# Side-chain preferences at a minibinder interface with a Gordonia TetR regulator

The target is a putative TetR family transcriptional regulator from Gordonia, possibly a single domain of it. Its binding site is mostly helical, with aromatic and aliphatic side chains bordered by charged residues and loops. All structures and binding outcomes described here are computed rather than measured.

Target sequence: MRYRGQVTRRDEVLDAAIRALGEHGLYGLTHRKVDRAAGLPEGTTSNYFRTRAKLLTGAVDHLVATEFDVWNQGGAAELTTADDLVELATRFVEWALTEGRTRSVARIALLEAAITEPDVAEVLRAARRQVEVKAAELCSPLGLDSTGTAVLLDATDSITFRQLAIPAPDFGPRAYFERLIGALTTGG

Starting binder sequence: MKLTPQEKQRRRMSRKLRASLRELKRLEAQGPSAENERQIHETKKEIAFLQAVGQMFGIPLKPDDND

Here is the predicted structure of the unmutated complex.
């Protein structure tokens, strides 16, 4: 259980793990590199996470942790047109490539780790299901079924990852989503 | 304690969410008009964006916190 507004030494280590992943990918996630990134004494990370597998699992738990009650405090998100969804997806990708870049690179690195680390995969699977519930709330009224919603979520990740790894100067997420969401909402 | 980039980001986004939720309440209290409904719509889009980012990236947005 995490207390909101309180930062523990364990949280400092995991924030540093996310930063190390964001700067160097999975290669950056070692106890020594995390201690260095946190400005903490050598050995601090291993006191909390004795193995790399435990550090990976802690990092992914930290990355996907949400302690929100925002959904229950009124103002529930509500989109009325397909263009609203295009705008949302476009803004999301643009944020993920700029202000969210560290977290985006960390997320892709942890997805890679999940291929061989079942505990990481389980955390990401549970997080994906929660994202699917929220995405369905936005997408279903606009005519996307569960498969169409999953396509949108997967495509959002795919173009974000591609632009992080091999950036194109003519990258156009809005045009991409206009085409994709148009196809998904017309039953195409 | 100095703020990390992630903590600065969380606080900035939390402030944006709190402001958007307050604005939505203000607009809904004004009663209906075409302009009021347009502003409600735009505010709901902003809230949806912040919620999507918080959910996807595990950012614990705090709509009630002071920064």
């Amino acid at each position: 259980m995490r207390y909101r507004g309180q930062v523990t030494r364990r949280d400092e280590v995991l924030d540093a793990a996310i930063r190390a992943l964001g700067e160097h990918g999975l290669y950056g996630l070692t106890h020594r590199k995390v201690d260095r990134a946190a400005g903490l004494p050598e050995g601090t990370t291993s006191n909390y996470f004795r193995t790399r597998a435990k550090l990976l699992t802690g990092a992914v738990d930290h990355l996907v942790a949400t302690e929100f009650d925002v959904w229950n405090q009124g103002g529930a998100a509500e989109l009325t047109t397909a263009d609203d969804l295009v705008e949302l997806a476009t803004r999301f990708v643009e944020w993920a490539l700029t202000e969210g870049r560290t977290r985006s690179v960390a997320r892709i690195a942890l997805l890679e780790a999940a291929i061989t680390e079942p505990d990481v995969a389980e955390v990401l699977r549970a997080a994906r299901r929660q994202v699917e519930v929220k995405a369905a709330e936005l997408c279903s009224p606009l005519g996307l079924d569960s498969t169409g919603t999953a396509v949108l979520l997967d495509a959002t990740d795919s173009i974000t990852f591609r632009q992080l790894a091999i950036p194109a100067p003519d990258f156009g997420p809005r045009a991409y989503f206009e085409r994709l969401i148009g196809a998904l909402t017309t039953g195409g | 304690m100095k703020l990390t980039p992630q903590e600065k980001q969380r606080r900035r986004m939390s402030r944006k969410l709190r402001a958007s939720l307050r604005e939505l309440k203000r607009l809904e209290a004004q009663g209906p008009s075409a302009e009021n409904e347009r502003q409600i719509h735009e505010t709901k889009k902003e809230i949806a964006f912040l919620q999507a980012v918080g959910q996807m990236f595990g950012i614990p947005l705090k709509p009630d916190d002071n920064d």

The 67-residue binder has two helices followed by a loop. Each round mutates the current lead, initially the starting design, and is judged against it. Mutations always refer to the binder.

## The second helix and adjoining loop

Round 1, K45Y/Q51R/F57L, is predicted to be severely damaging. In the lead, binder Lys45 forms salt bridges with target Asp84 and Glu87, binder Gln51 lies against target Trp71, and binder Phe57 nestles by target Phe92 and Trp95. The variant cannot be placed reliably, so its contacts offer no explanation.

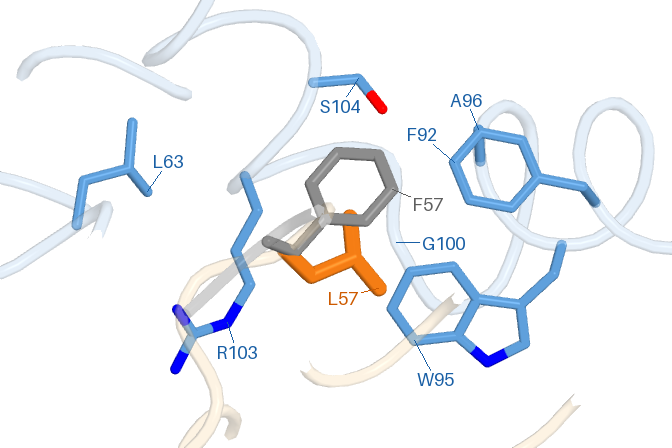
F57L overlaid on the earlier pose near target Phe92, Trp95 and Arg103, with the old side chain gray, the new orange and target residues blue. Here and below, any dashes link polar atoms that lie close in one sampled model; the text goes by what most predictions agree on, which may be fewer bonds.

Round 2 makes the loop mutations L61W/P63A, which are predicted to be tolerated, leaving the design about level. The tryptophan gains contact with target Glu67 and Phe68, while binder Gln9 and Ile59 lose theirs with target Arg103. These changes may offset each other, and the lead is unchanged.

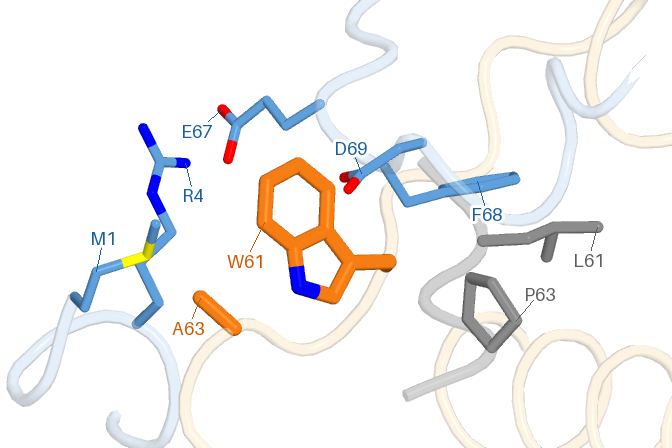
L61W/P63A near target Glu67 and Phe68, with the old binder overlaid on the new pose.

In round 3, A48I/M56R/P60M is predicted to be advantageous. Where the alanine meets only target Ala77, isoleucine also reaches target Glu78, Leu79, Leu88 and Leu138. Binder Arg56 stays against target Phe92 and pairs with target Asp157, despite nearby positive charges, and binder Met60 settles against target Glu67. Fuller hydrophobic packing and the new salt bridge plausibly both help, and all three mutations are carried forward.

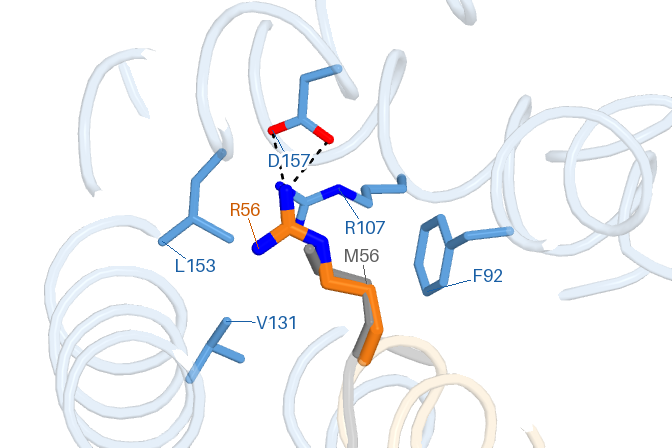
M56R among target Phe92, Arg107 and Asp157.

Round 4 introduces F57Y/G58R/P63L and is predicted to be severely damaging. The tyrosine adds a hydrogen bond to target Ser104 but leaves target Ala96. Binder Arg58 bonds to target Gln130, yet lacks the glycine's backbone hydrogen bond to target Leu63, and binder Leu63 loses the proline's contact with target Phe68. Glycine may permit a turn out of the helix that arginine disfavors.

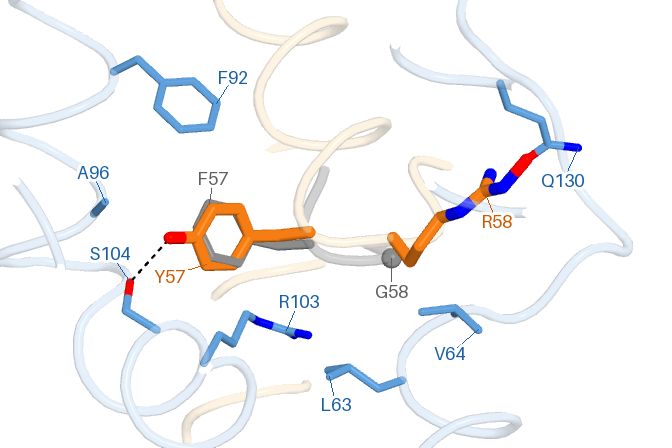
F57Y/G58R beside target Leu63, Ser104 and Gln130.

For E46T/Q51H/L61N, in round 5, the prediction is severe damage. On the second helix, threonine reduces a salt bridge with target Arg91 to a hydrogen bond, and histidine keeps target Trp71 but loses packing and a backbone hydrogen bond at target Val70. Binder position 61 only grazes the target either way, so the helix mutations seem the likelier cause.

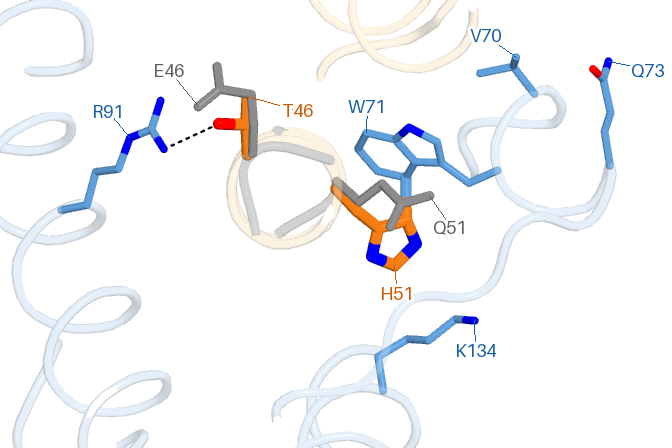
E46T/Q51H with target Val70, Trp71 and Arg91.

## The first helix and its neighbors

Round 6, Q9W/N66Q, is predicted to be damaging. Binder Gln9 hydrogen-bonds to target Arg103 and the backbone of target Glu99; tryptophan retains only the packing against target Trp95. Since binder position 66 has no lasting contact before or after, the lost polar bonds are the probable cost.

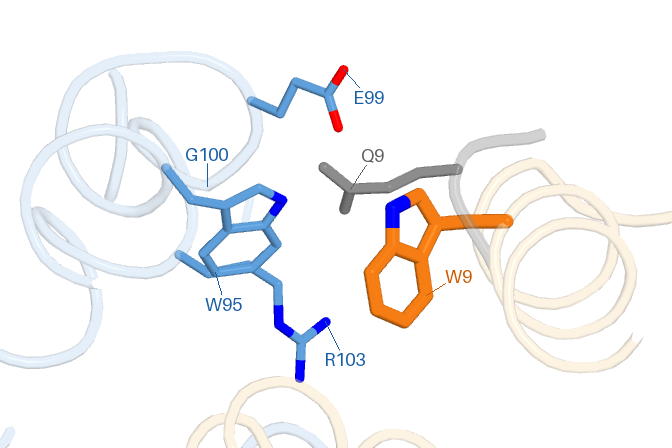
Q9W near target Trp95, Glu99 and Arg103.

M13Y/P63M, in round 7, is also predicted to be damaging. The tyrosine adds hydrogen bonds to target Trp95 and Glu99, but binder Gln9 slips off that tryptophan. In the loop, methionine meets target Val70 instead of target Phe68 and Gln73. Disturbed packing or the loss of proline's rigidity may outweigh the added bonds.

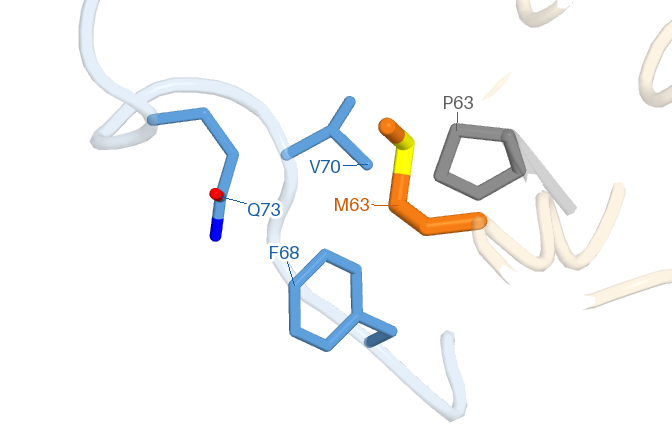
P63M beside target Phe68, Val70 and Gln73.

Round 8 mutates both helices with L17F/A52W and is predicted to be advantageous. Binder Ala52 scarcely reaches the target, whereas tryptophan fits among target Trp71, Leu88, Phe92, Val131, Lys134, Ala135, Leu138 and Leu153. Filling this largely hydrophobic pocket is an attractive explanation, although binder Phe17 also gains packing, against target Val70 and Gln73. Both mutations enter the current lead.

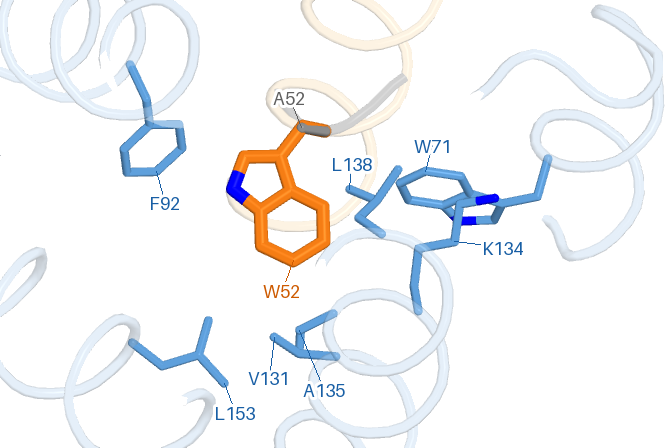
A52W among target Trp71, Phe92, Val131 and Leu153.

## The second helix's aromatic face and its borders

In round 9, F49Y/Q55R is predicted to be damaging. The tyrosine keeps target Leu88 and Arg91 but loses target Trp95, perhaps because accommodating its hydroxyl shifts the ring. The arginine exchanges a hydrogen bond to target Trp71 for one to target Gln130. Either change could be responsible.

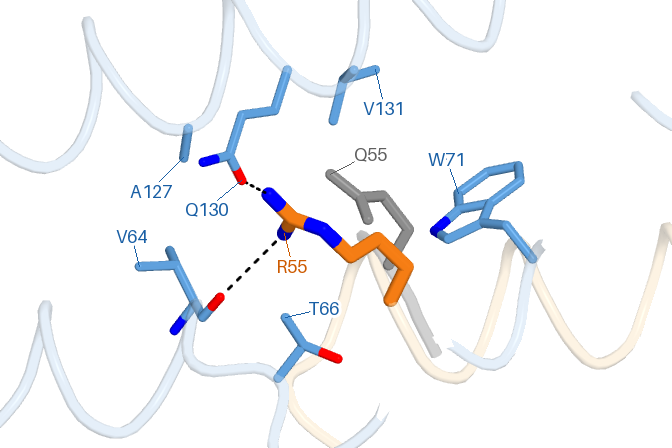
Q55R near target Thr66, Trp71 and Gln130.

Round 10 brings Q9E/F57A, predicted to be damaging. Glutamate forms a salt bridge with target Arg103 but gives up target Trp95 and Glu99. Alanine preserves the backbone hydrogen bond to target Arg103 while losing target Phe92, Ala96 and Ser104, probably leaving the ring's space unfilled.

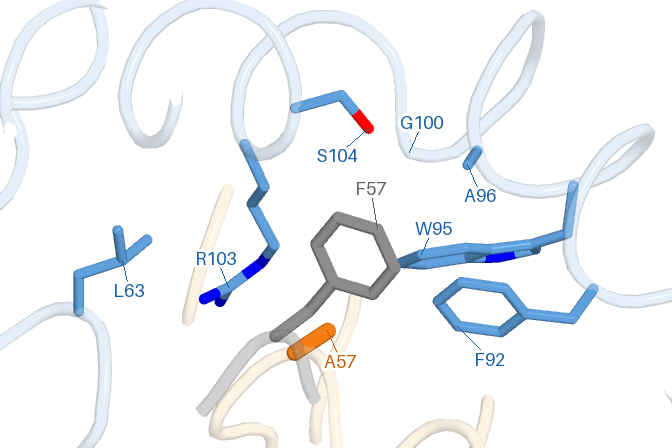
F57A with target Phe92, Trp95, Ala96 and Arg103.

The round 11 pair, K45I/I59M, is predicted to be damaging. Isoleucine still touches target Asp84 but cannot form lysine's salt bridges with it or with target Glu87. Binder Met59 preserves packing against target Trp95 and Arg103, which points toward the missing positive charge as the cause.

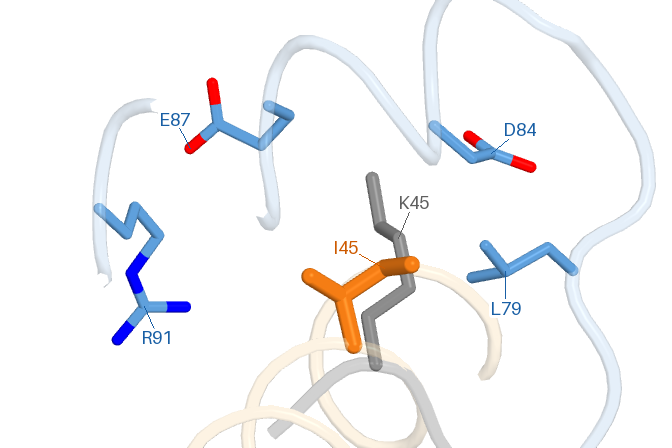
K45I facing target Asp84 and Glu87.

In round 12, Q51L/V53T is predicted to be advantageous. Leucine trades a hydrogen bond to the backbone of target Val70 for packing against that residue, and remains on target Trp71. Threonine, like valine, rests against target Trp95, while binder Arg56 gains a backbone hydrogen bond to target Arg107. Leucine may suit its nonpolar neighbors better, though its effect is not isolated. Both mutations are retained.

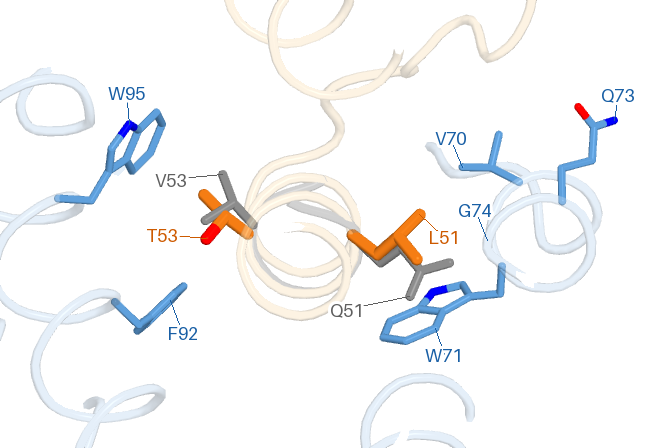
Q51L/V53T beside target Val70, Trp71 and Trp95.

Round 13, F49Y/W52A/M60L, is predicted to be severely damaging. Alanine nearly vacates the pocket around target Trp71 and Phe92, tyrosine again loses target Trp95, and the loop residue moves from target Arg4 and Thr66 to target Glu67. Together with round 8, this suggests that filling the pocket matters.

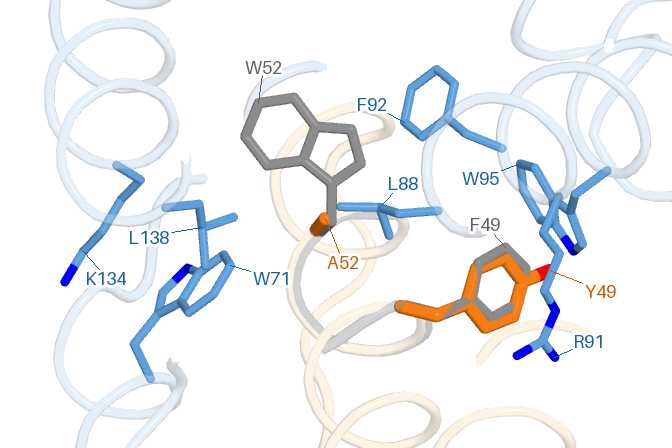
F49Y/W52A among target Trp71, Leu88, Phe92 and Trp95.

With M13A/F57N, round 14 is predicted to be severely damaging too. Binder Ala13 no longer reaches target Trp95. Asparagine still meets target Trp95 and Arg103, but loses target Phe92, Ala96 and Ser104. Removing two hydrophobic side chains around one tryptophan may compound the cost.

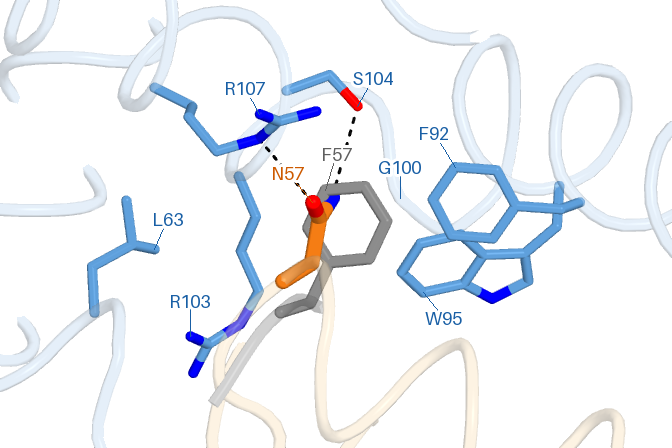
F57N near target Phe92, Trp95 and Arg103.

Round 15 applies E46A/M60I, a combination predicted to be severely damaging. Alanine cannot keep the salt bridge to target Arg91, and branched isoleucine replaces a flexible methionine lying against target Arg4 and Thr66. No dependable model of this complex emerges, so the cause remains unresolved.

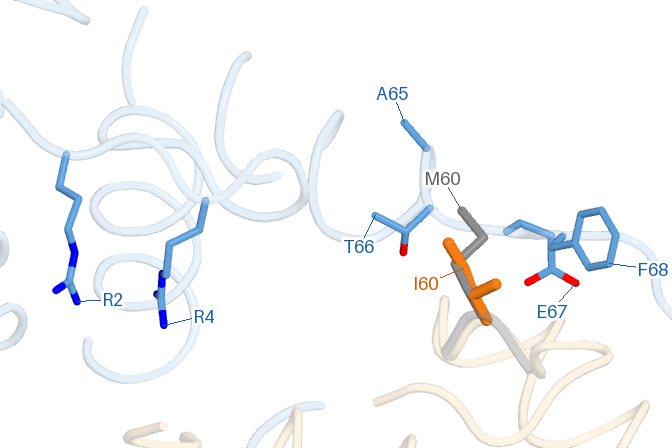
M60I near target Arg4, Thr66 and Glu67.

In round 16, F57V/L61M is predicted to be severely damaging. Valine loses the ring's contacts with target Phe92, Ala96 and Ser104, along with the backbone hydrogen bond to target Arg103. Binder Met61 gains packing against target Asp69, Val70 and Gln73, which apparently does not compensate.

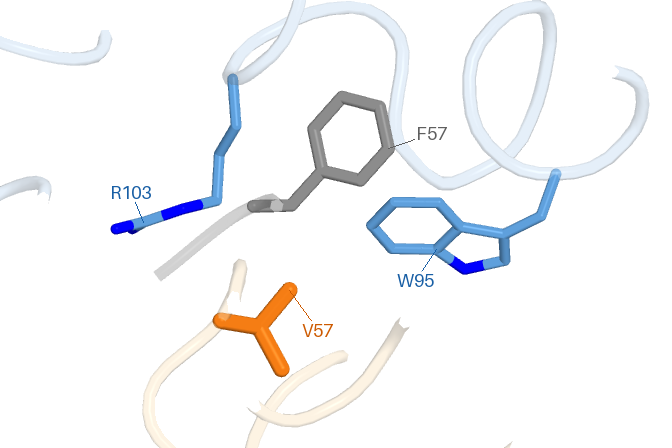
F57V beside target Trp95 and Arg103, with the old binder overlaid on the new pose.

## The interface as a whole

The best design is the round 12 lead, which carries L17F/A48I/Q51L/A52W/V53T/M56R/P60M. It is predicted to be far better than the start, and its interface is modelled with confidence.

Final binder sequence: MKLTPQEKQRRRMSRKFRASLRELKRLEAQGPSAENERQIHETKKEIIFLLWTGQRFGIMLKPDDND

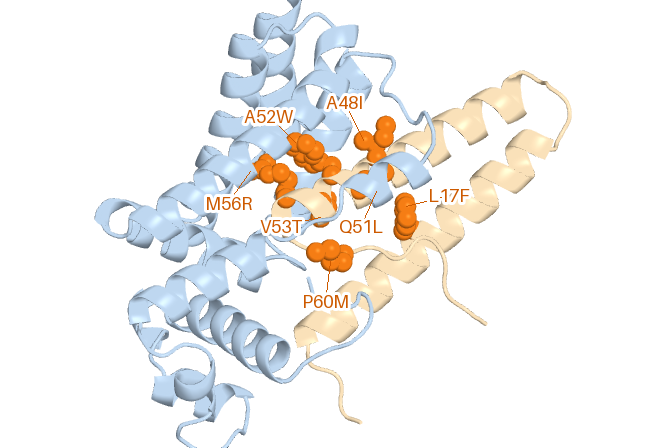
The final complex, with the target pale blue, the binder pale orange and side chains that differ from the start as orange spheres.

Because every round combines mutations, preferences at single positions are inferences. The predictions favor a hydrophobic face on the binder's second helix: Ile48 against the target's leucines, Trp52 filling the pocket, Leu51 on target Val70 and Trp71, and binder Phe49 and Phe57 against target Trp95. Binder Met13 and Phe17 extend this packing from the first helix.

Around that face, they favor complementary charges, with binder Lys45 opposite target Asp84 and Glu87, binder Glu46 opposite target Arg91, and binder Arg56 opposite target Asp157. They also favor keeping the hydrogen bonds of binder Gln9 and Gly58.

The predictions disfavor shrinking binder Trp52, neutralizing binder Lys45 or Glu46, and placing tyrosine at binder position 13 or 49. Every variant replacing binder Phe57, whether with leucine, tyrosine, alanine, asparagine or valine, is predicted to be damaging, usually severely. Extra loop contacts appear to be no substitute for this helical packing and its polar border.